# Mutating a nanobody against a PqqD family chaperone

The target is a Streptomyces PqqD family chaperone of lasso peptide biosynthesis. All structures and outcomes here are computed predictions, with no assay behind them.

Target: MSLVLSPGILTTGTGTDMILLDERRGRYWCLNTTATLTLRALLGGATPERAVLILIQRYPEISAQRAEHDVTALLESLCTARLVTQT

Starting nanobody: QVQLVESGGGLVQAGGSLRLSCAASGATFSINAMTWFRQAPGKEREFVAAVLWSSGSATYLPSVKGRFTISRDNAKNTVYLQMSSLKPEDTAVYYCGGTKYGYSYLTDSPDYWGQGTQVTVSS

A model of the two together, with the target as the first chain:
Amino acid sequence: MSLVLSPGILTTGTGTDMILLDERRGRYWCLNTTATLTLRALLGGATPERAVLILIQRYPEISAQRAEHDVTALLESLCTARLVTQT
Amino acid sequence: QVQLVESGGGLVQAGGSLRLSCAASGATFSINAMTWFRQAPGKEREFVAAVLWSSGSATYLPSVKGRFTISRDNAKNTVYLQMSSLKPEDTAVYYCGGTKYGYSYLTDSPDYWGQGTQVTVSS
Repeated sequence: MSLVLSPGILTTGTGTDMILLDERRGRYWCLNTTATLTLRALLGGATPERAVLILIQRYPEISAQRAEHDVTALLESLCTARLVTQT
Repeated sequence: QVQLVESGGGLVQAGGSLRLSCAASGATFSINAMTWFRQAPGKEREFVAAVLWSSGSATYLPSVKGRFTISRDNAKNTVYLQMSSLKPEDTAVYYCGGTKYGYSYLTDSPDYWGQGTQVTVSS
């Protein structure tokens, strides 16, 4: 399963921070550092399980359970806000 | 607690320029992003621009892109909105917003708001 940005969603930021903008609604979302890393991994083709591994490798203080929760919650929020779609 | 104070609004002719300032004080280390919104009479408040505090990366409402520039001065805890090629349609109260770091992974509205500064563009 691939994850892509929904039509009309623009991004800006670095490898460690990101803003998403929905031009049609005029709404924005700021991602913190871990959310940014997670979303970039998913957009690059990583599975949610792979994104968890990337998080805990980069931030060893995060437990696997916490990282799994955070990845799942982020993906749900992105889908609910229609910021991403699965292909 | 973060307090935001806007300044720099005023009356300007179409095609003119203004620079808005938003000075932040208090627990400013908690700020993830700074934003500008605007609200014209009888309309809903709309997003104008945002800048990420740490990186300086910015995004803009399409109708202002190329005319407005958001920037920051981390030493002064201040965000600017440089507005050029102003149009009567840009007339509004401009609000500064601040979004804090925290437990949010994804946030879509400021935690802190300023009082607003009026911008009036005459034709």

Numbering is sequential along each chain. The nanobody's Thr35, Phe37, Phe47, Thr99 and Pro110 surround target Tyr28. CDR2 covers target Asp17 to Ile19, while CDR3 pairs backbones with target Cys30 and sets Leu106 between a strand and a helix. Each variant mutates the reference, the best nanobody so far.

## p.Thr59Asp + p.Tyr105Leu

Q: Predicted gain, loss or no change from p.Thr59Asp + p.Tyr105Leu?

A: Loss, with no reliable pose. In the reference, CDR2's Thr59 rests on target Thr12 and Ile19, where a charge may be unwelcome. CDR3's Tyr105 only grazes target Cys30 to Asn32 and Ala35. Either mutation could be responsible.

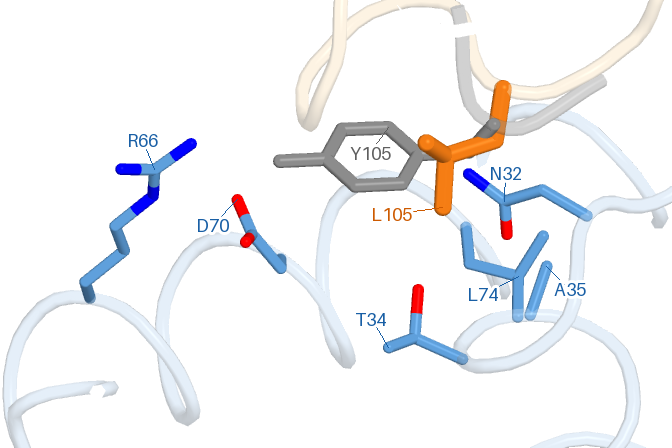
p.Tyr105Leu near target Asn32 and Asp70, with old side chains gray, new orange and target residues blue. Dashes in these pictures mark polar contacts in a single prediction; a bond that most other predictions lack is treated as absent in the text.

## p.Leu52Val + p.Pro110Arg

Q: Is this variant a predicted improvement or regression?

A: A regression, and its placement is uncertain. Valine may be too short for Leu52's patch, target Asp17, Met18 and Ile19. Arginine replaces the rigid ring lying against target Tyr28.

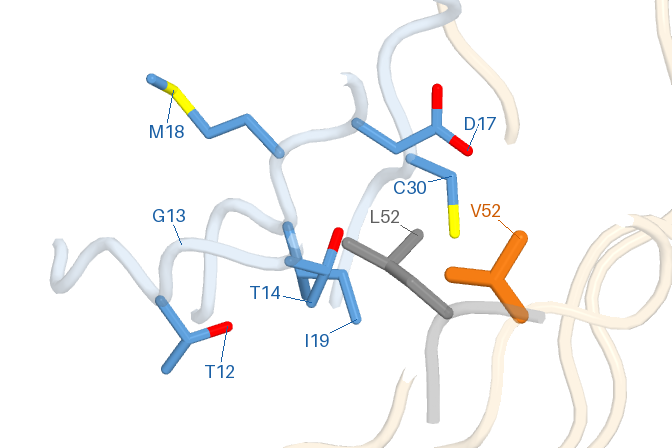
p.Leu52Val near target Asp17, Met18 and Ile19.

## p.Ala58Tyr + p.Gly102Leu

Q: What is the predicted effect on binding?

A: Negative. Ala58 in CDR2 and Gly102 in CDR3 only brush target Thr12 and Asn32, respectively. Added bulk may crowd them, but no dependable pose shows this.

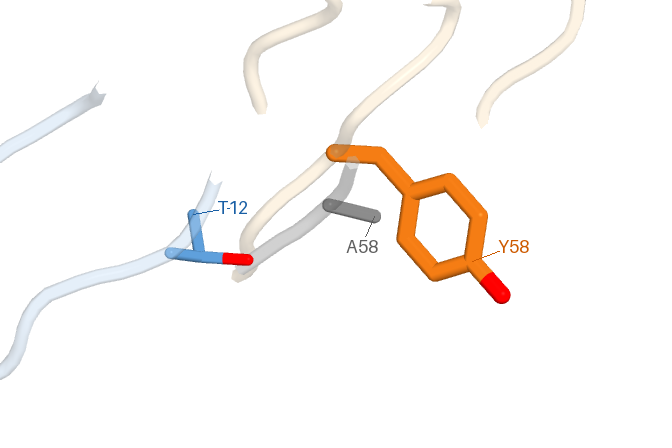
p.Ala58Tyr beside target Thr12.

## p.Thr35Trp + p.Ser57Gln

Q: Would these mutations improve predicted binding?

A: Probably not; it looks worse, without a settled pose. CDR1's Thr35 already meets target Tyr28, and CDR2's Ser57 meets target Gly13, so larger residues may lack room.

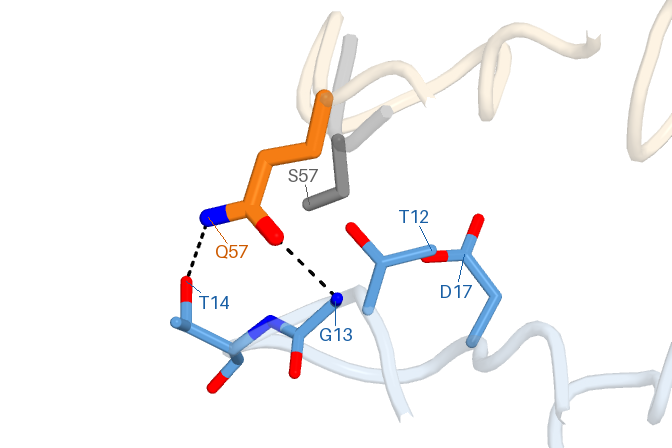
p.Ser57Gln near target Gly13.

## p.Ser57Pro + p.Ser109Pro

Q: Which is predicted to bind more tightly, this variant or the reference?

A: The reference; the variant cannot be placed reliably. Ser57 lies against target Gly13, and Ser109 skims target Tyr28. Proline restricts the backbone and removes its amide hydrogen, possibly distorting either loop.

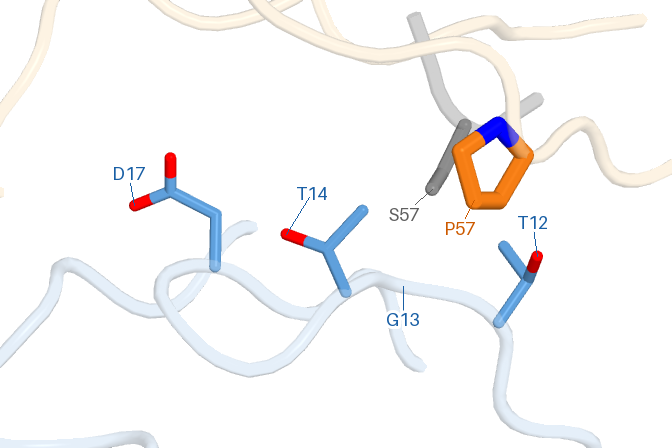
p.Ser57Pro near target Gly13 and Thr14.

## p.Leu52Val + p.Ser54Thr

Q: If both are introduced, what happens to predicted binding?

A: It decreases, leaving the pose unclear. Threonine could crowd Ser54's hydrogen bond to target Asp17. A second loss with Val52 casts suspicion on the shorter side chain without isolating it.

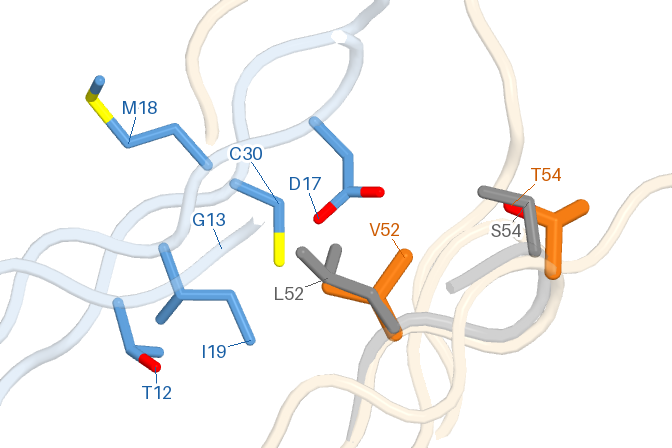
p.Leu52Val + p.Ser54Thr near target Asp17 and Ile19.

## p.Leu52Ile + p.Gly102Ser

Q: Predicted gain, loss or no change?

A: No change to speak of. Isoleucine, equal in size to leucine, keeps the packing on target Asp17 to Ile19. Ser102 adds a backbone hydrogen bond to target Asn32 without evident benefit. The reference stays.

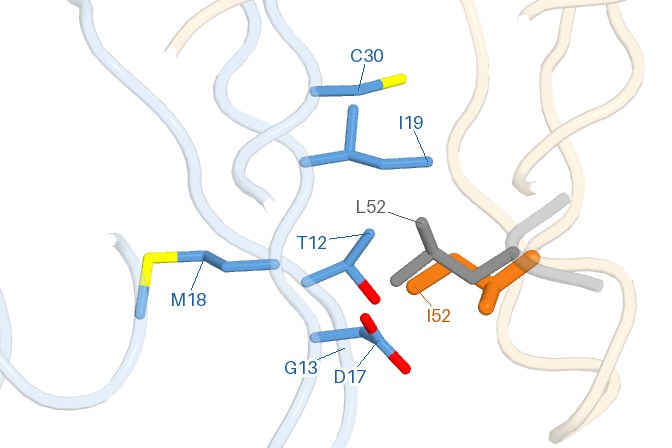
p.Leu52Ile against target Asp17, Met18 and Ile19.

## p.Thr107Met + p.Pro110Tyr

Q: For predicted binding, is this an improvement or a regression?

A: A regression, with no trustworthy pose. Thr107 pairs backbones with target Cys30, and Pro110 meets target Tyr28. Threonine favors extended backbones and proline adds rigidity, so either replacement might loosen CDR3.

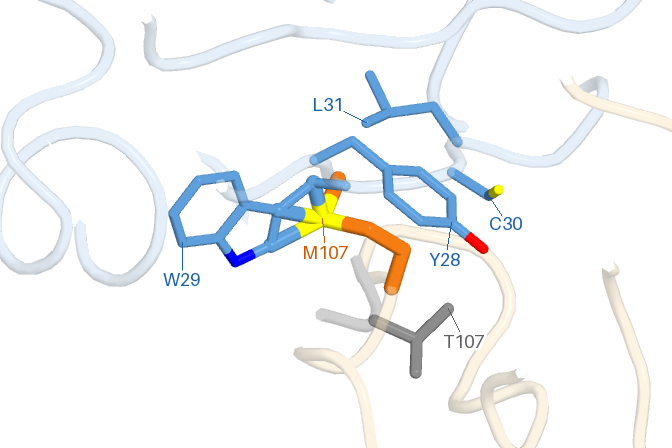
p.Thr107Met beside target Trp29 and Cys30.

## p.Thr99Glu + p.Ser104Arg

Q: What is this pair's predicted effect?

A: Positive. Glu99 keeps the hydrogen bond to target Tyr28 and, being longer, also packs against Tyr28 and Cys30. Position 104 goes from grazing target Asn32 to bonding it through the backbone, and nanobody Tyr101 gains a hydrogen bond to target Thr33. Both mutations enter the reference, their shares unresolved.

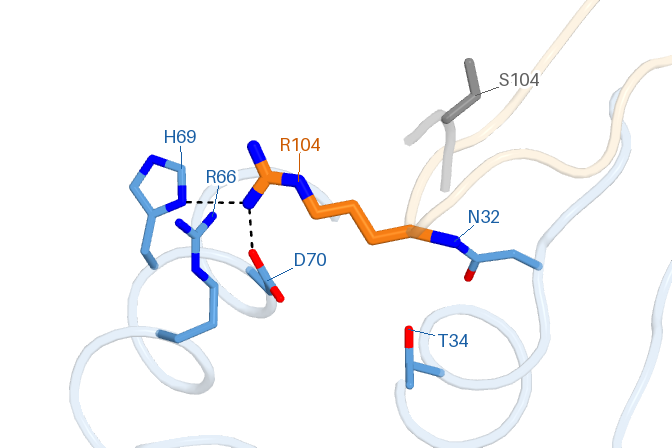
p.Ser104Arg near target Asn32 and Asp70, with the old binder laid onto the new pose.

## p.Gly102Ser + p.Leu106Phe

Q: Would this pair make a better binder, by prediction?

A: Probably not; it looks far worse and has no clear pose. Gly102's backbone now bonds target Asn32, while Leu106 nestles among target Trp29, Leu31, Ser77 and Leu78. Ser102 was tolerated in an earlier background, so the likelier problem is phenylalanine overfilling that pocket.

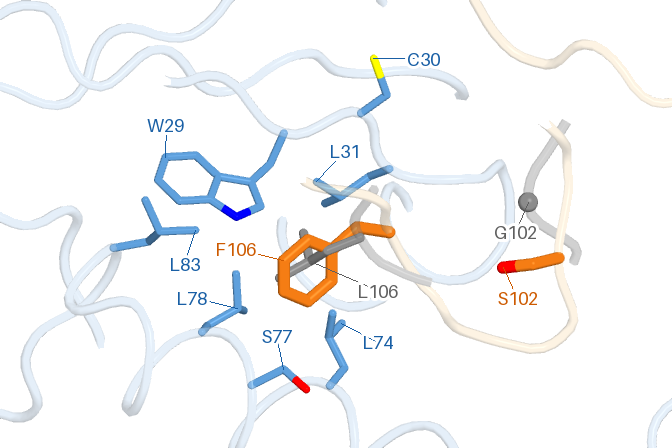
p.Leu106Phe + p.Gly102Ser, with target Trp29, Leu31 and Leu78.

## p.Asn32Tyr + p.Tyr103Asp

Q: Does this variant or the reference have the tighter predicted binding?

A: The variant, which becomes the reference. CDR1's Asn32 hardly reached target Cys30 and Leu31. Tyrosine packs against both and Asp17, and hydrogen-bonds to the target backbone at Met18 and Leu31. That plausibly outweighs the hydrogen bonds lost from nanobody positions 103, 54 and 101 to target Asn32, Asp17 and Thr33, respectively.

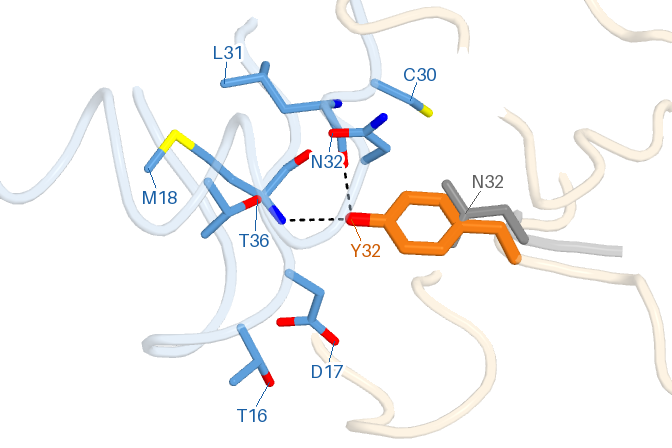
p.Asn32Tyr among target Asp17, Met18, Cys30 and Leu31.

## p.Tyr101Arg + p.Ser109Asp

Q: What happens to predicted binding with these mutations?

A: It falls sharply. Arg101 loses tyrosine's faint contact with target Thr33, while Asp109 still just skims target Tyr28. Hydrogen bonds from nanobody Tyr32 to target Met18 and from Gly102 to target Asn32 vanish, suggesting the loops shift.

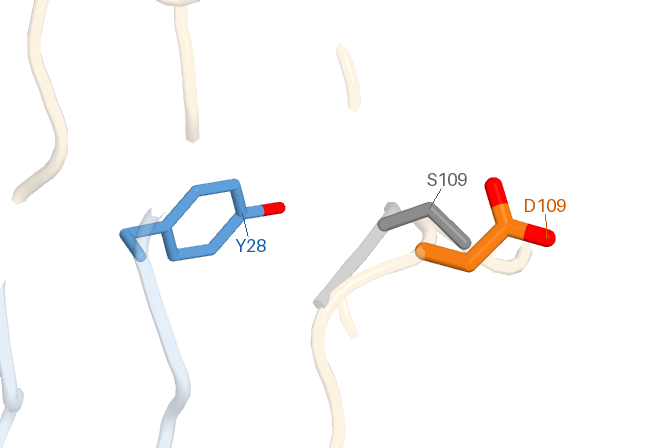
p.Ser109Asp beside target Tyr28.

## p.Leu52Trp + p.Ala58Tyr

Q: Gain, loss or no change in predicted binding?

A: A large loss, with no credible pose. Tryptophan may be too big for Leu52's place against target Asp17 to Ile19. Tyr58, near target Thr12, also appeared in an earlier loss, so both are suspect.

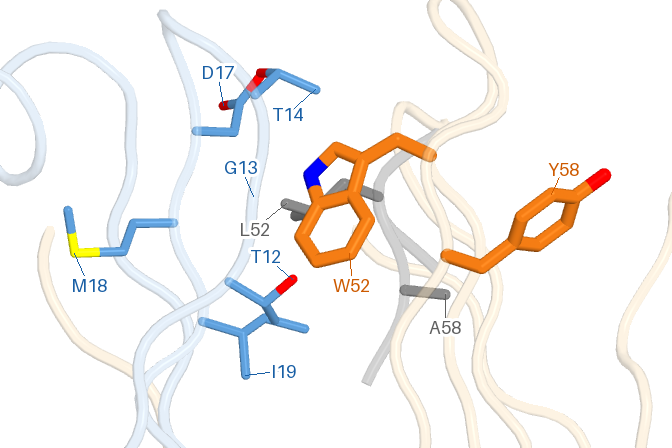
p.Leu52Trp + p.Ala58Tyr near target Thr12 and Ile19.

## p.Tyr101Glu + p.Asp108Ser

Q: Does the prediction show improvement or regression?

A: Improvement, and both mutations are kept. Where tyrosine only brushed target Thr33, Glu101 hydrogen-bonds to its side chain and backbone and packs against target Asn32. A carboxylate suits such donors. Ser108 trades the salt bridge to target Arg27 for a hydrogen bond and stays against Trp29. Nanobody Thr59 loses contact with target Ile19.

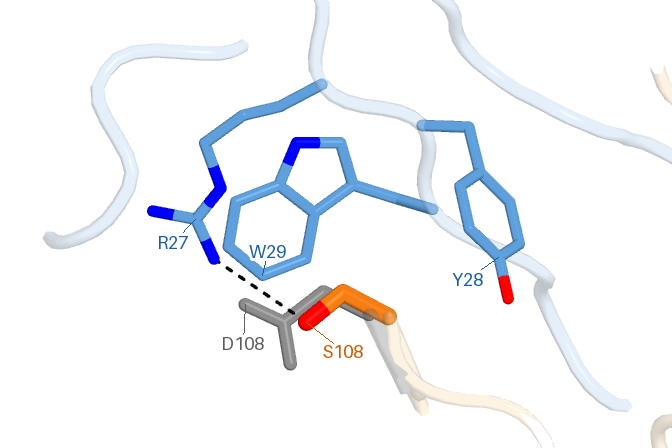
p.Asp108Ser beside target Arg27 and Trp29.

## p.Ala33Lys + p.Asp103Phe

Q: How is binding predicted to respond?

A: Negatively, by a wide margin, and the pose is unresolved. CDR1's Ala33 sits near target Ile19 and Cys30, probably poor surroundings for a long, charged lysine. Asp103's backbone now bonds target Asn32, but tyrosine managed that too, so an aromatic ring there is less suspect.

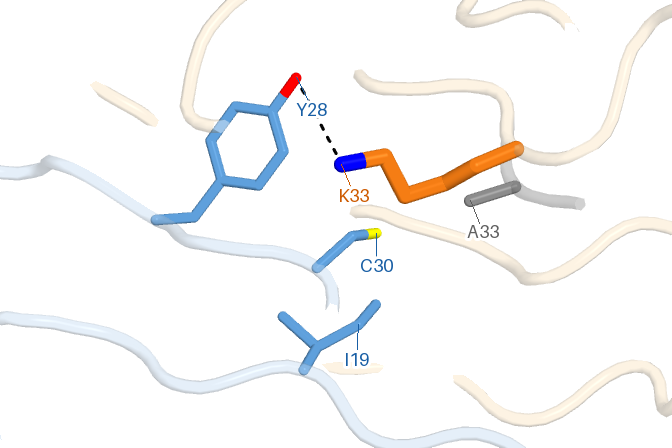
p.Ala33Lys near target Ile19 and Cys30.

## p.Thr35Ala + p.Leu52Phe

Q: Would these mutations be expected to help?

A: Probably not; binding looks far worse. Ala35 loses target Tyr28. Phe52 keeps leucine's contacts and adds target Gly13, and nanobody Phe47 gains a backbone bond to target Gly26. However, nanobody Tyr32 loses its Met18 bond and Leu31 packing, and Ser55 its bond to target Asp17, suggesting a displaced binder.

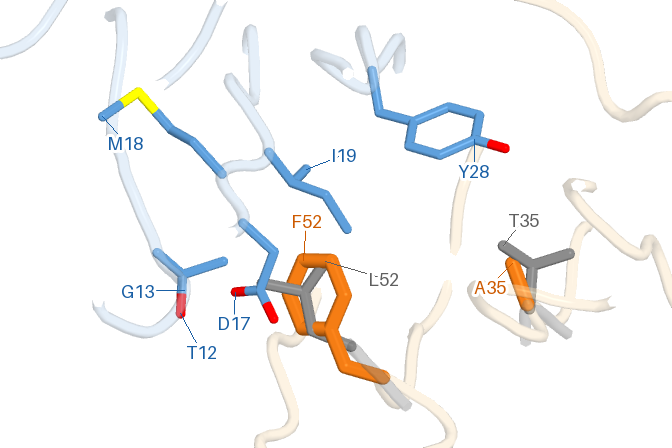
p.Leu52Phe + p.Thr35Ala near target Ile19 and Tyr28.

## p.Gly102Asp + p.Ser108Glu

Q: Which has tighter predicted binding, this variant or the reference?

A: Neither; they look equivalent, so the reference stays. Asp102 keeps the backbone bond to target Asn32. Glu108 stays against target Trp29 and restores a salt bridge to Arg27, with no net benefit.

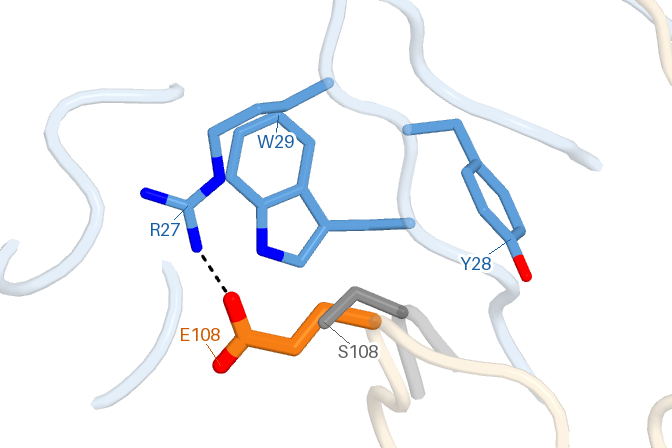
p.Ser108Glu beside target Arg27 and Trp29.

## The final design

The best design carries p.Asn32Tyr + p.Thr99Glu + p.Tyr101Glu + p.Tyr103Asp + p.Ser104Arg + p.Asp108Ser. It is predicted to bind far better than the start, with a confidently modelled interface.

Final nanobody: QVQLVESGGGLVQAGGSLRLSCAASGATFSIYAMTWFRQAPGKEREFVAAVLWSSGSATYLPSVKGRFTISRDNAKNTVYLQMSSLKPEDTAVYYCGGEKEGDRYLTSSPDYWGQGTQVTVSS

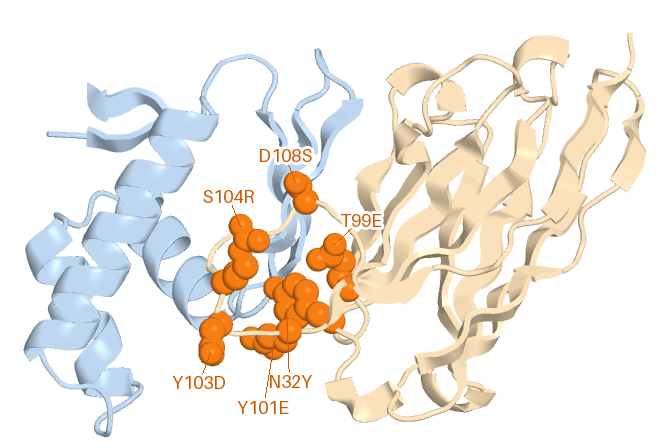
The final complex, target pale blue and binder pale orange, with changed side chains as orange spheres.

## What the target wants

The predictions favor a binder that covers the target's strands and hydrogen-bonds around its Asn32 and Thr33. That means tyrosine at nanobody position 32, glutamates at 99 and 101 reaching target Tyr28 and Thr33, and backbone bonds from positions 102 to 105 to target Asn32. They also favor keeping Thr35, Phe37 and Phe47 around target Tyr28, Leu106 in its pocket and Thr107 against target Cys30.

Position 52 suits leucine or isoleucine, and 108 a polar partner for target Arg27, charged or not. Because mutations came in pairs, the cautions are inferences: avoid aromatics at 52, 58 and 106, valine at 52, positive charge at 33 and 101, and replacing Thr35, Ser57 or Pro110.